Designing a minibinder against a bacterial diamine N-acetyltransferase

The target was a bacterial diamine N-acetyltransferase, an enzyme that transfers acetyl groups to amines. Its binding site combined a helical surface of aromatic and polar side chains with neighbouring strands and loops.

Target sequence: MPQVTLRPITGDDLALLAQIYASTRAEELAQTDWTDEQKAAFLRQQFDAQHQYYQANYPRAQFQMVEEAGAPIGRLYVDRWEDQIRIMDVALLPAYRGRGVGTQLLEQILAEGRQLQLPVTIHVERFNPALRLYERLGFRVEEDKGVYLFLKWTP

Starting minibinder, 92 residues: MKLSRKERIEFIKKLATKLIEYIDDEELKKFVLDAFKKYADSEDYDEFLAFNFFFDFLMYAYRYIKSRSQRQELAQLMLEYSEEENDDDDDQ

Every structure and binding outcome here was computed, and none was measured. Each design was made from, and compared with, the best one so far, called the reference. All mutations were in the binder.

Design 1. N52E replaced Asn52 in helix 3, which only grazed target Arg25, Gln46 and Tyr148. The mutation was predicted to strengthen binding greatly, and this design became the reference. Glu52 lay against target Gln50 and hydrogen-bonded to it, while binder Ala50 and Phe53 gained contacts with target Tyr148 and His123, respectively. The longer side chain probably reached a partner that asparagine could not, outweighing contacts lost elsewhere.

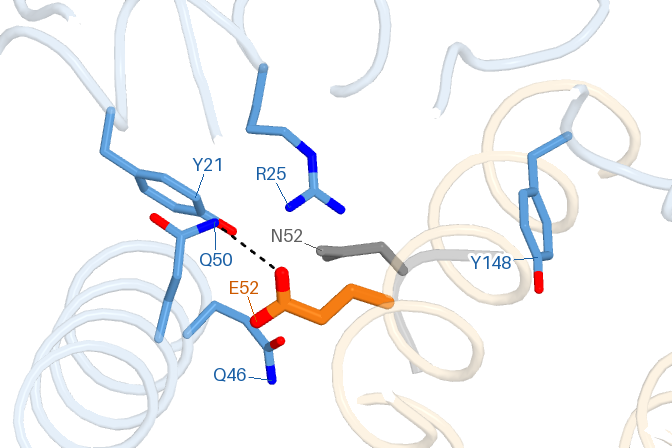
N52E, with the old side chain gray, the new one orange, and target residues including Gln46 and Gln50 blue. Throughout, dashed lines are the polar contacts of just the one model drawn; the text goes by what most predictions agree on, which may be fewer bonds.

Design 2. D56E lengthened Asp56, which formed a salt bridge with target Arg25 close to the like charges of Glu28 and Glu125. The change was predicted to be deleterious. Glu56 lost the bridge and pressed against target Glu125, suggesting that the extra carbon misplaced the charge.

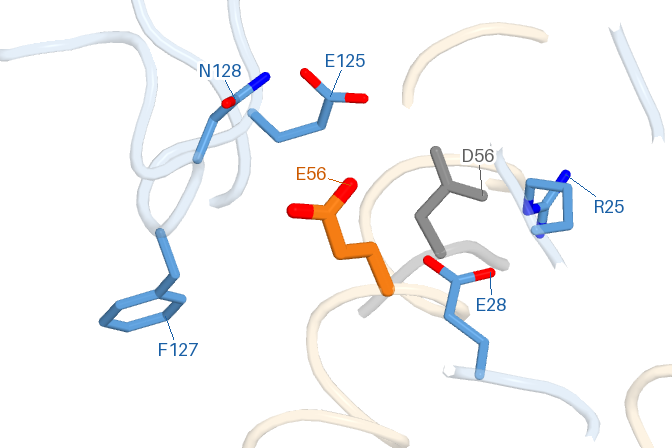
D56E near target Arg25, Glu28 and Glu125.

Design 3. L49N+D56W+S82T altered Leu49, which touched target Tyr54; Asp56, the partner of target Arg25; and Ser82, which met target Phe42, Gln45 and Gln46. By the model, this design was far less likely to bind. It could not be placed reliably on the target. Losing both a hydrophobic contact and a salt bridge was a plausible cause, but no single mutation could be blamed.

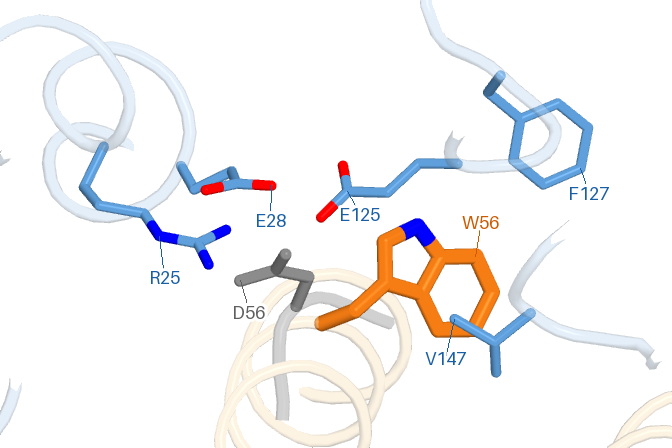
D56W with target Arg25, Glu28, Glu125 and Phe127.

Design 4. M78V changed Met78 in helix 4, which rested on target Trp34. Binding was predicted to weaken. Val78 touched target Phe42 instead, so the shorter side chain probably could not reach the tryptophan. Valine also tends to suit helices less well.

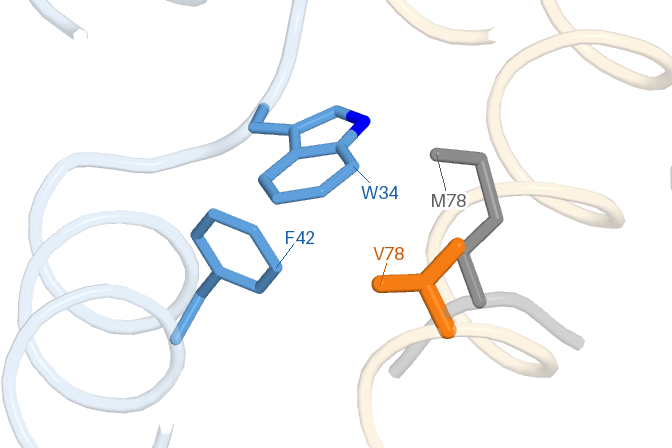
M78V beside target Trp34 and Phe42.

Design 5. F53W enlarged Phe53, whose ring lay against target His123, Val124, Glu125 and Tyr148. The model rated this design less likely to bind. Trp53 exchanged target Val124 and Glu125 for Val147, and binder Phe31 lost target Gly146 and Val147. Despite gains elsewhere, the bigger ring may have disturbed the fit around this loop.

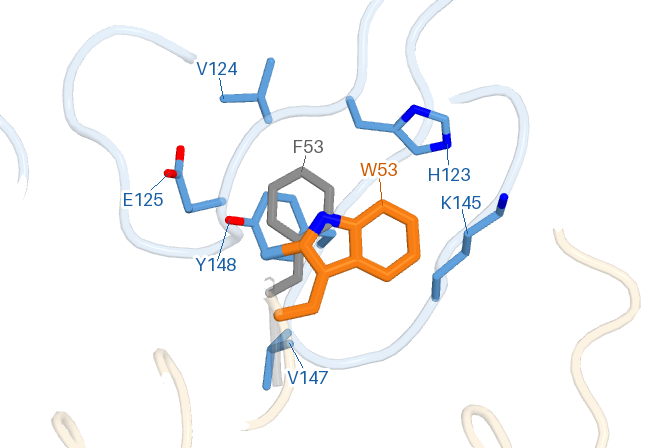
F53W among target His123, Val147 and Tyr148.

Design 6. D44N+F48N+R63I replaced Asp44, salt-bridged to target Lys145; Phe48, which covered target Ala49, Gln50 and Tyr53; and Arg63, which brushed target Gln31. Together they were predicted to be strongly deleterious. No dependable bound arrangement emerged. Removing an ion pair and an aromatic surface could explain this, though their effects were not separated.

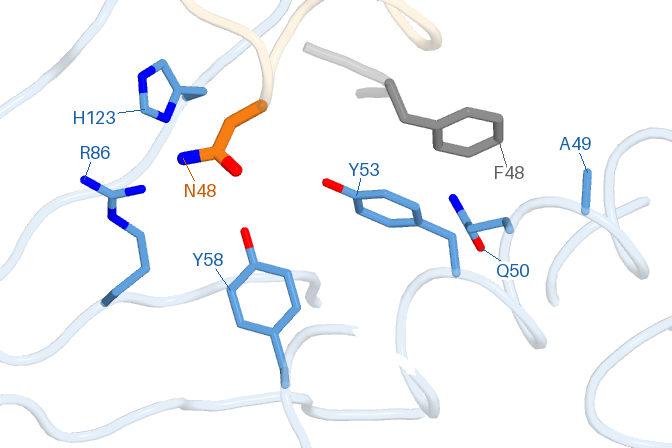
F48N laid onto the reference pose, near target Ala49, Gln50 and Tyr53.

Design 7. F53D put a small acid in place of the ring that contacted target His123, Val124, Glu125 and Tyr148. Predicted binding weakened sharply, and the complex was too uncertain to read. Aspartate probably sacrificed the ring's packing while bringing negative charge toward target Glu125.

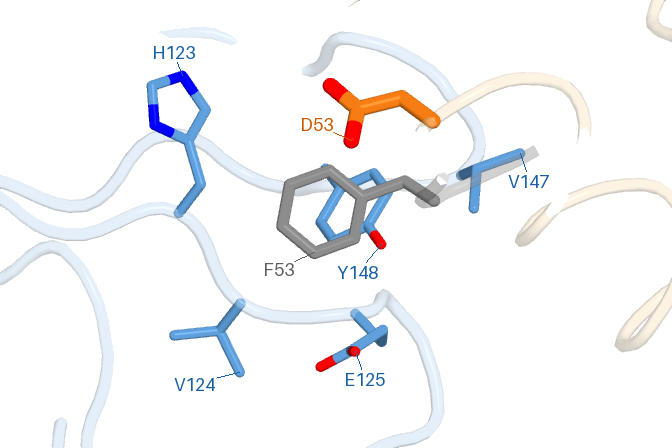
F53D with target His123, Glu125 and Tyr148.

Design 8. F53E+M59Y+R63K changed that same ring, along with Met59, which leaned on target Glu28, and Arg63, at the edge of target Gln31. This design was much less likely to bind, by the model, and had no trustworthy placement. An acid at position 53 was a reasonable suspect given Design 7, but the other mutations could have contributed.

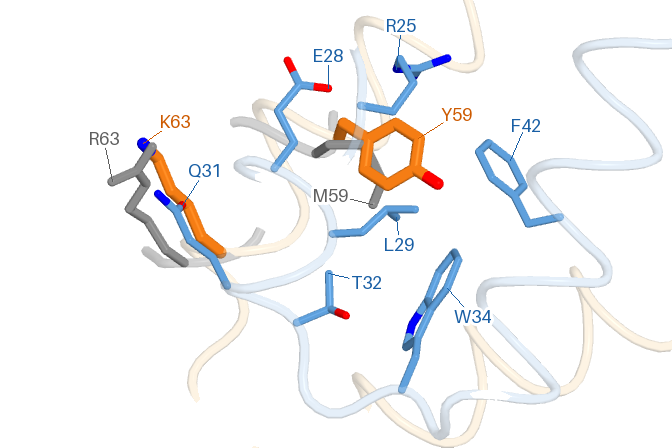
M59Y+R63K near target Glu28, Gln31 and Trp34.

Design 9. A75Y introduced a large ring at Ala75 in helix 4, which touched target Trp34. The mutation was predicted to weaken binding. Tyr75 kept that contact, reached target Gln38 and hydrogen-bonded to its backbone. However, binder Leu79 lost target Phe42, and binder Ala50 lost target Tyr148. The added bulk may have unsettled the wider interface.

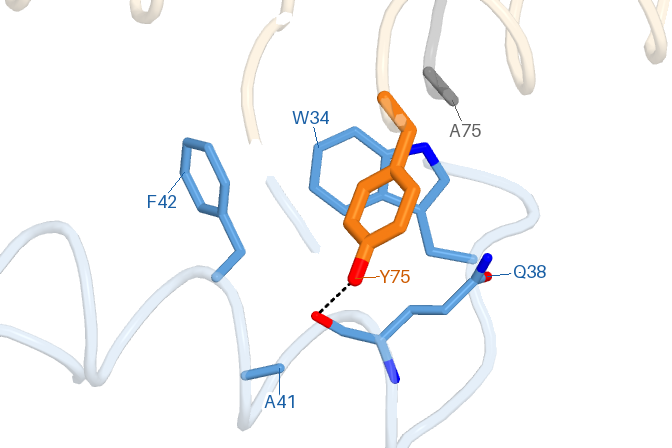
A75Y beside target Trp34, Gln38 and Phe42.

Design 10. A35G removed the methyl group of Ala35 in helix 2, which sat against target Gly146. The predicted effect was deleterious. Gly35 had no steady target contact, and several hydrogen bonds disappeared elsewhere. Glycine probably left a gap and may have loosened the helix.

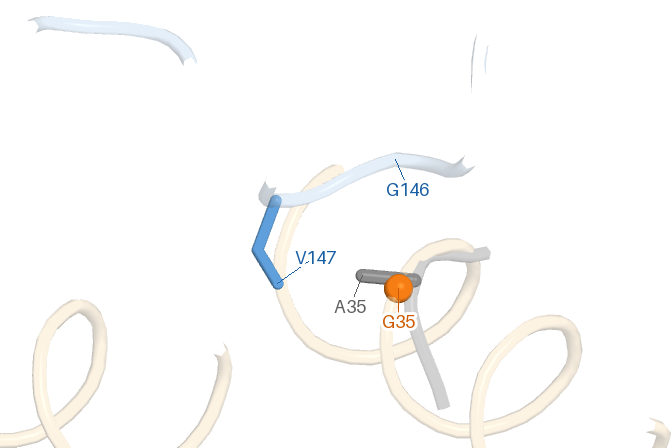
A35G opposite target Gly146 and Val147.

Design 11. F53H placed a smaller, more polar ring where Phe53 met target His123, Val124, Glu125 and Tyr148. The model judged binding far less likely. His53 retained only target His123 and Tyr148, and binder Phe31 lost target Val147. Taken together, the substitutions here suggested that both the size and the hydrophobicity of phenylalanine mattered.

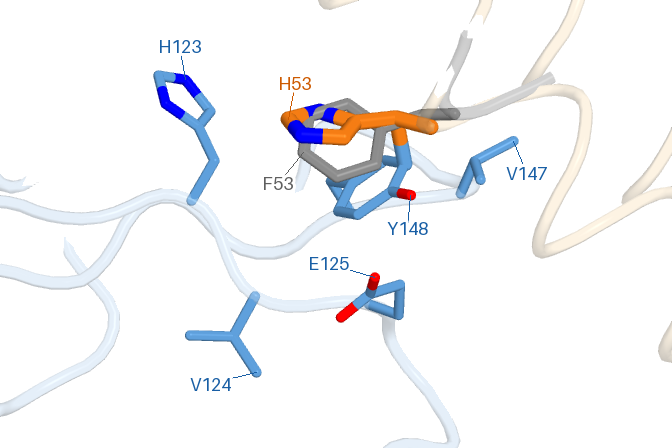
F53H among target His123, Val124, Glu125 and Tyr148.

Design 12. F11L changed Phe11 in helix 1, which had no consistent contact with the target. It was predicted to be beneficial and joined N52E in the reference. Leu11 also stayed off the interface, while binder Ser82 and Asn86 lost hydrogen bonds to target Gln46 and Gln45, respectively. The contacts did not explain the gain.

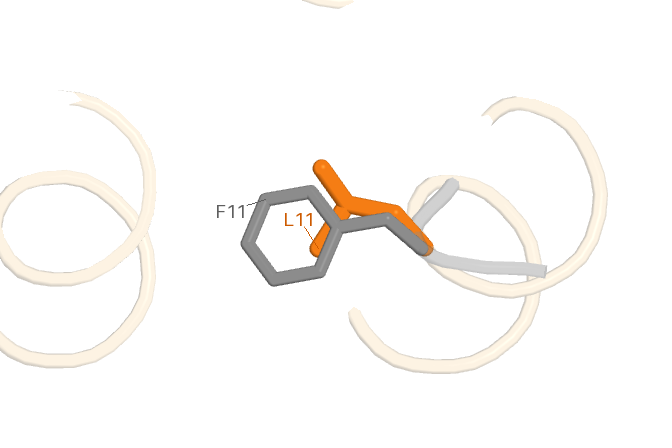
F11L, with no target residue close enough to draw.

Design 13. Y62H replaced Tyr62 in helix 3, which lay along target Gln31 and Thr32 and hydrogen-bonded to the backbone and side chain of Asp33. It was predicted to weaken binding greatly. His62 kept target Thr32 and formed a hydrogen bond to Trp34, apparently a poor substitute for the bonds to Asp33.

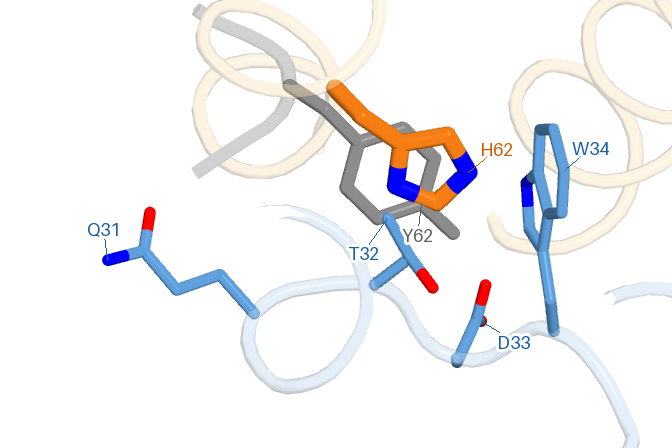
Y62H with target Gln31, Thr32, Asp33 and Trp34.

Design 14. M59F put a rigid ring at Met59, which in this reference touched target Glu28 and Phe42. The design was less likely to bind, by the model. Phe59 added target Leu29, Thr32 and Trp34, while binder Arg63 lost target Gln31. These contacts offered no clear explanation, though flexible methionine may have fitted with less strain.

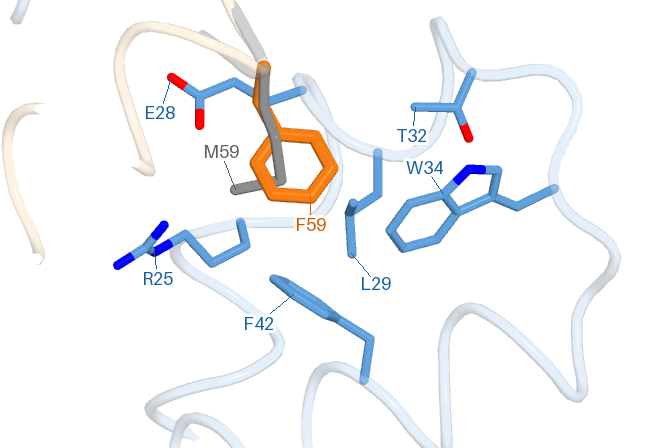
M59F among target Glu28, Leu29, Trp34 and Phe42.

Design 15. Y62H+Q72N+E85Q changed Tyr62, hydrogen-bonded to target Asp33, and two helix 4 residues: Gln72, which only skimmed that aspartate, and Glu85, which had no lasting target contact. The combination was predicted to strengthen binding, and all three mutations entered the reference. His62 touched target Gln31, Asn72 hydrogen-bonded to target Asp33, and Gln85 met target Gln45. Binder Tyr45 and Met59 also gained target Arg86 and Trp34, respectively. Since Y62H alone had been strongly disfavored, Asn72 may have taken over the hold on Asp33, but its effect was not isolated from that of Gln85.

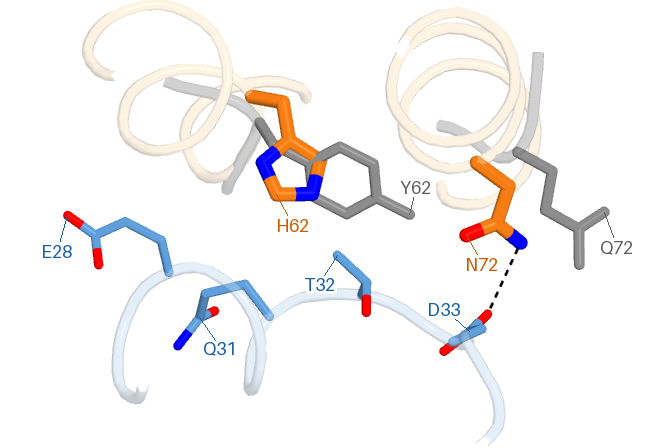
Y62H+Q72N near target Gln31, Thr32 and Asp33.

Design 16. A35I placed a branched side chain where Ala35 met target Gly146. This was predicted to be highly deleterious, and the binder's position became uncertain. Isoleucine probably crowded the target loop. With glycine also disfavored, a single methyl group seemed to suit the space.

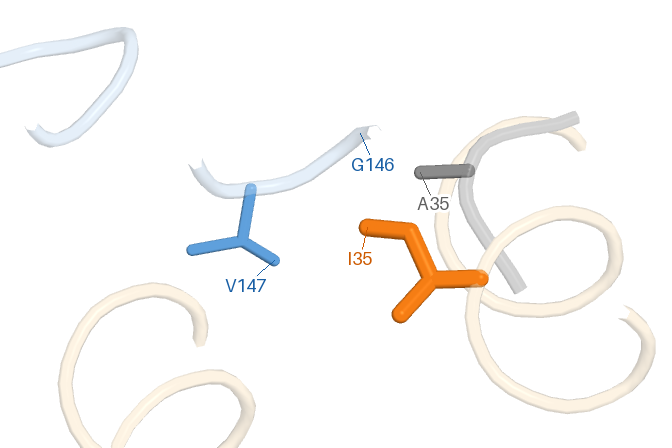
A35I opposite target Gly146 and Val147.

Design 17. Y60F removed the hydroxyl from Tyr60 in helix 3, which rested against target Phe127. Binding was predicted to be much weaker. The binder shifted, Phe60 kept no steady target contact, and binder Phe31 and Ala35 lost their contacts with the target's Gly146–Val147 loop. The hydroxyl may have helped orient the binder, although it had no hydrogen bond to the target that would explain this.

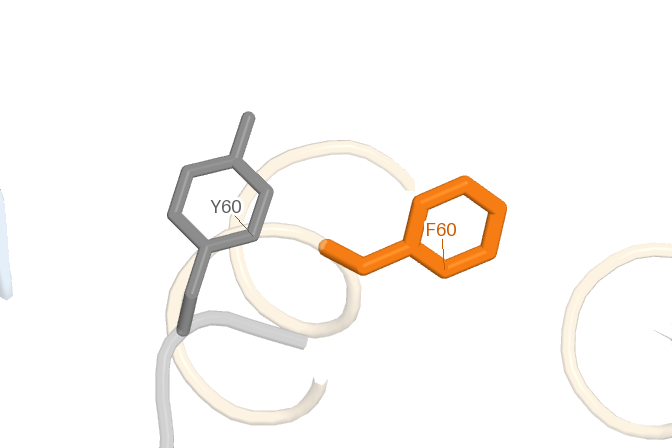
Y60F with the reference laid onto the variant's pose and no target residue close enough to draw.

The best overall was Design 15, carrying F11L+N52E+Y62H+Q72N+E85Q. By the model, it was far more likely to bind than the starting design, and its interface was predicted with confidence.

Final sequence: MKLSRKERIELIKKLATKLIEYIDDEELKKFVLDAFKKYADSEDYDEFLAFEFFFDFLMYAHRYIKSRSQRNELAQLMLEYSEEQNDDDDDQ

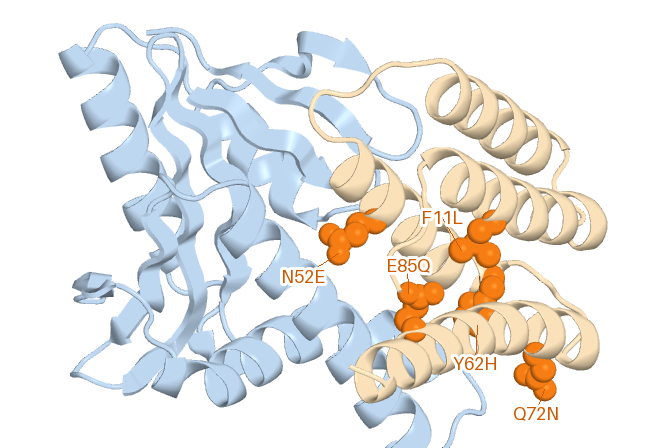
The final complex, with the target pale blue, the binder pale orange and side chains that differ from the start as orange spheres.

For this target, the predictions favored a closely fitted helix 3. Its aromatic contacts included binder Phe53 against target His123 and Tyr148, and binder Tyr60 against target Phe127. Binder Phe48 and Leu49 covered target Tyr53 and Tyr54, though neither was tested alone. Polar positions appeared to depend on reach: glutamate at binder position 52 for target Gln50, aspartate at 56 for target Arg25, and a hydrogen-bond partner for target Asp33, supplied first by Tyr62 and later by Asn72.

Elsewhere in the binder, the predictions favored alanine at 35 and 75, flexible methionine at 59 and 78, and leucine at 11. They disfavored acids or other tested rings at 53, removing the hydroxyl at 60, histidine at 62 on its own, glycine or isoleucine at 35, and aromatic bulk at 59 or 75, even when that bulk touched more of the target.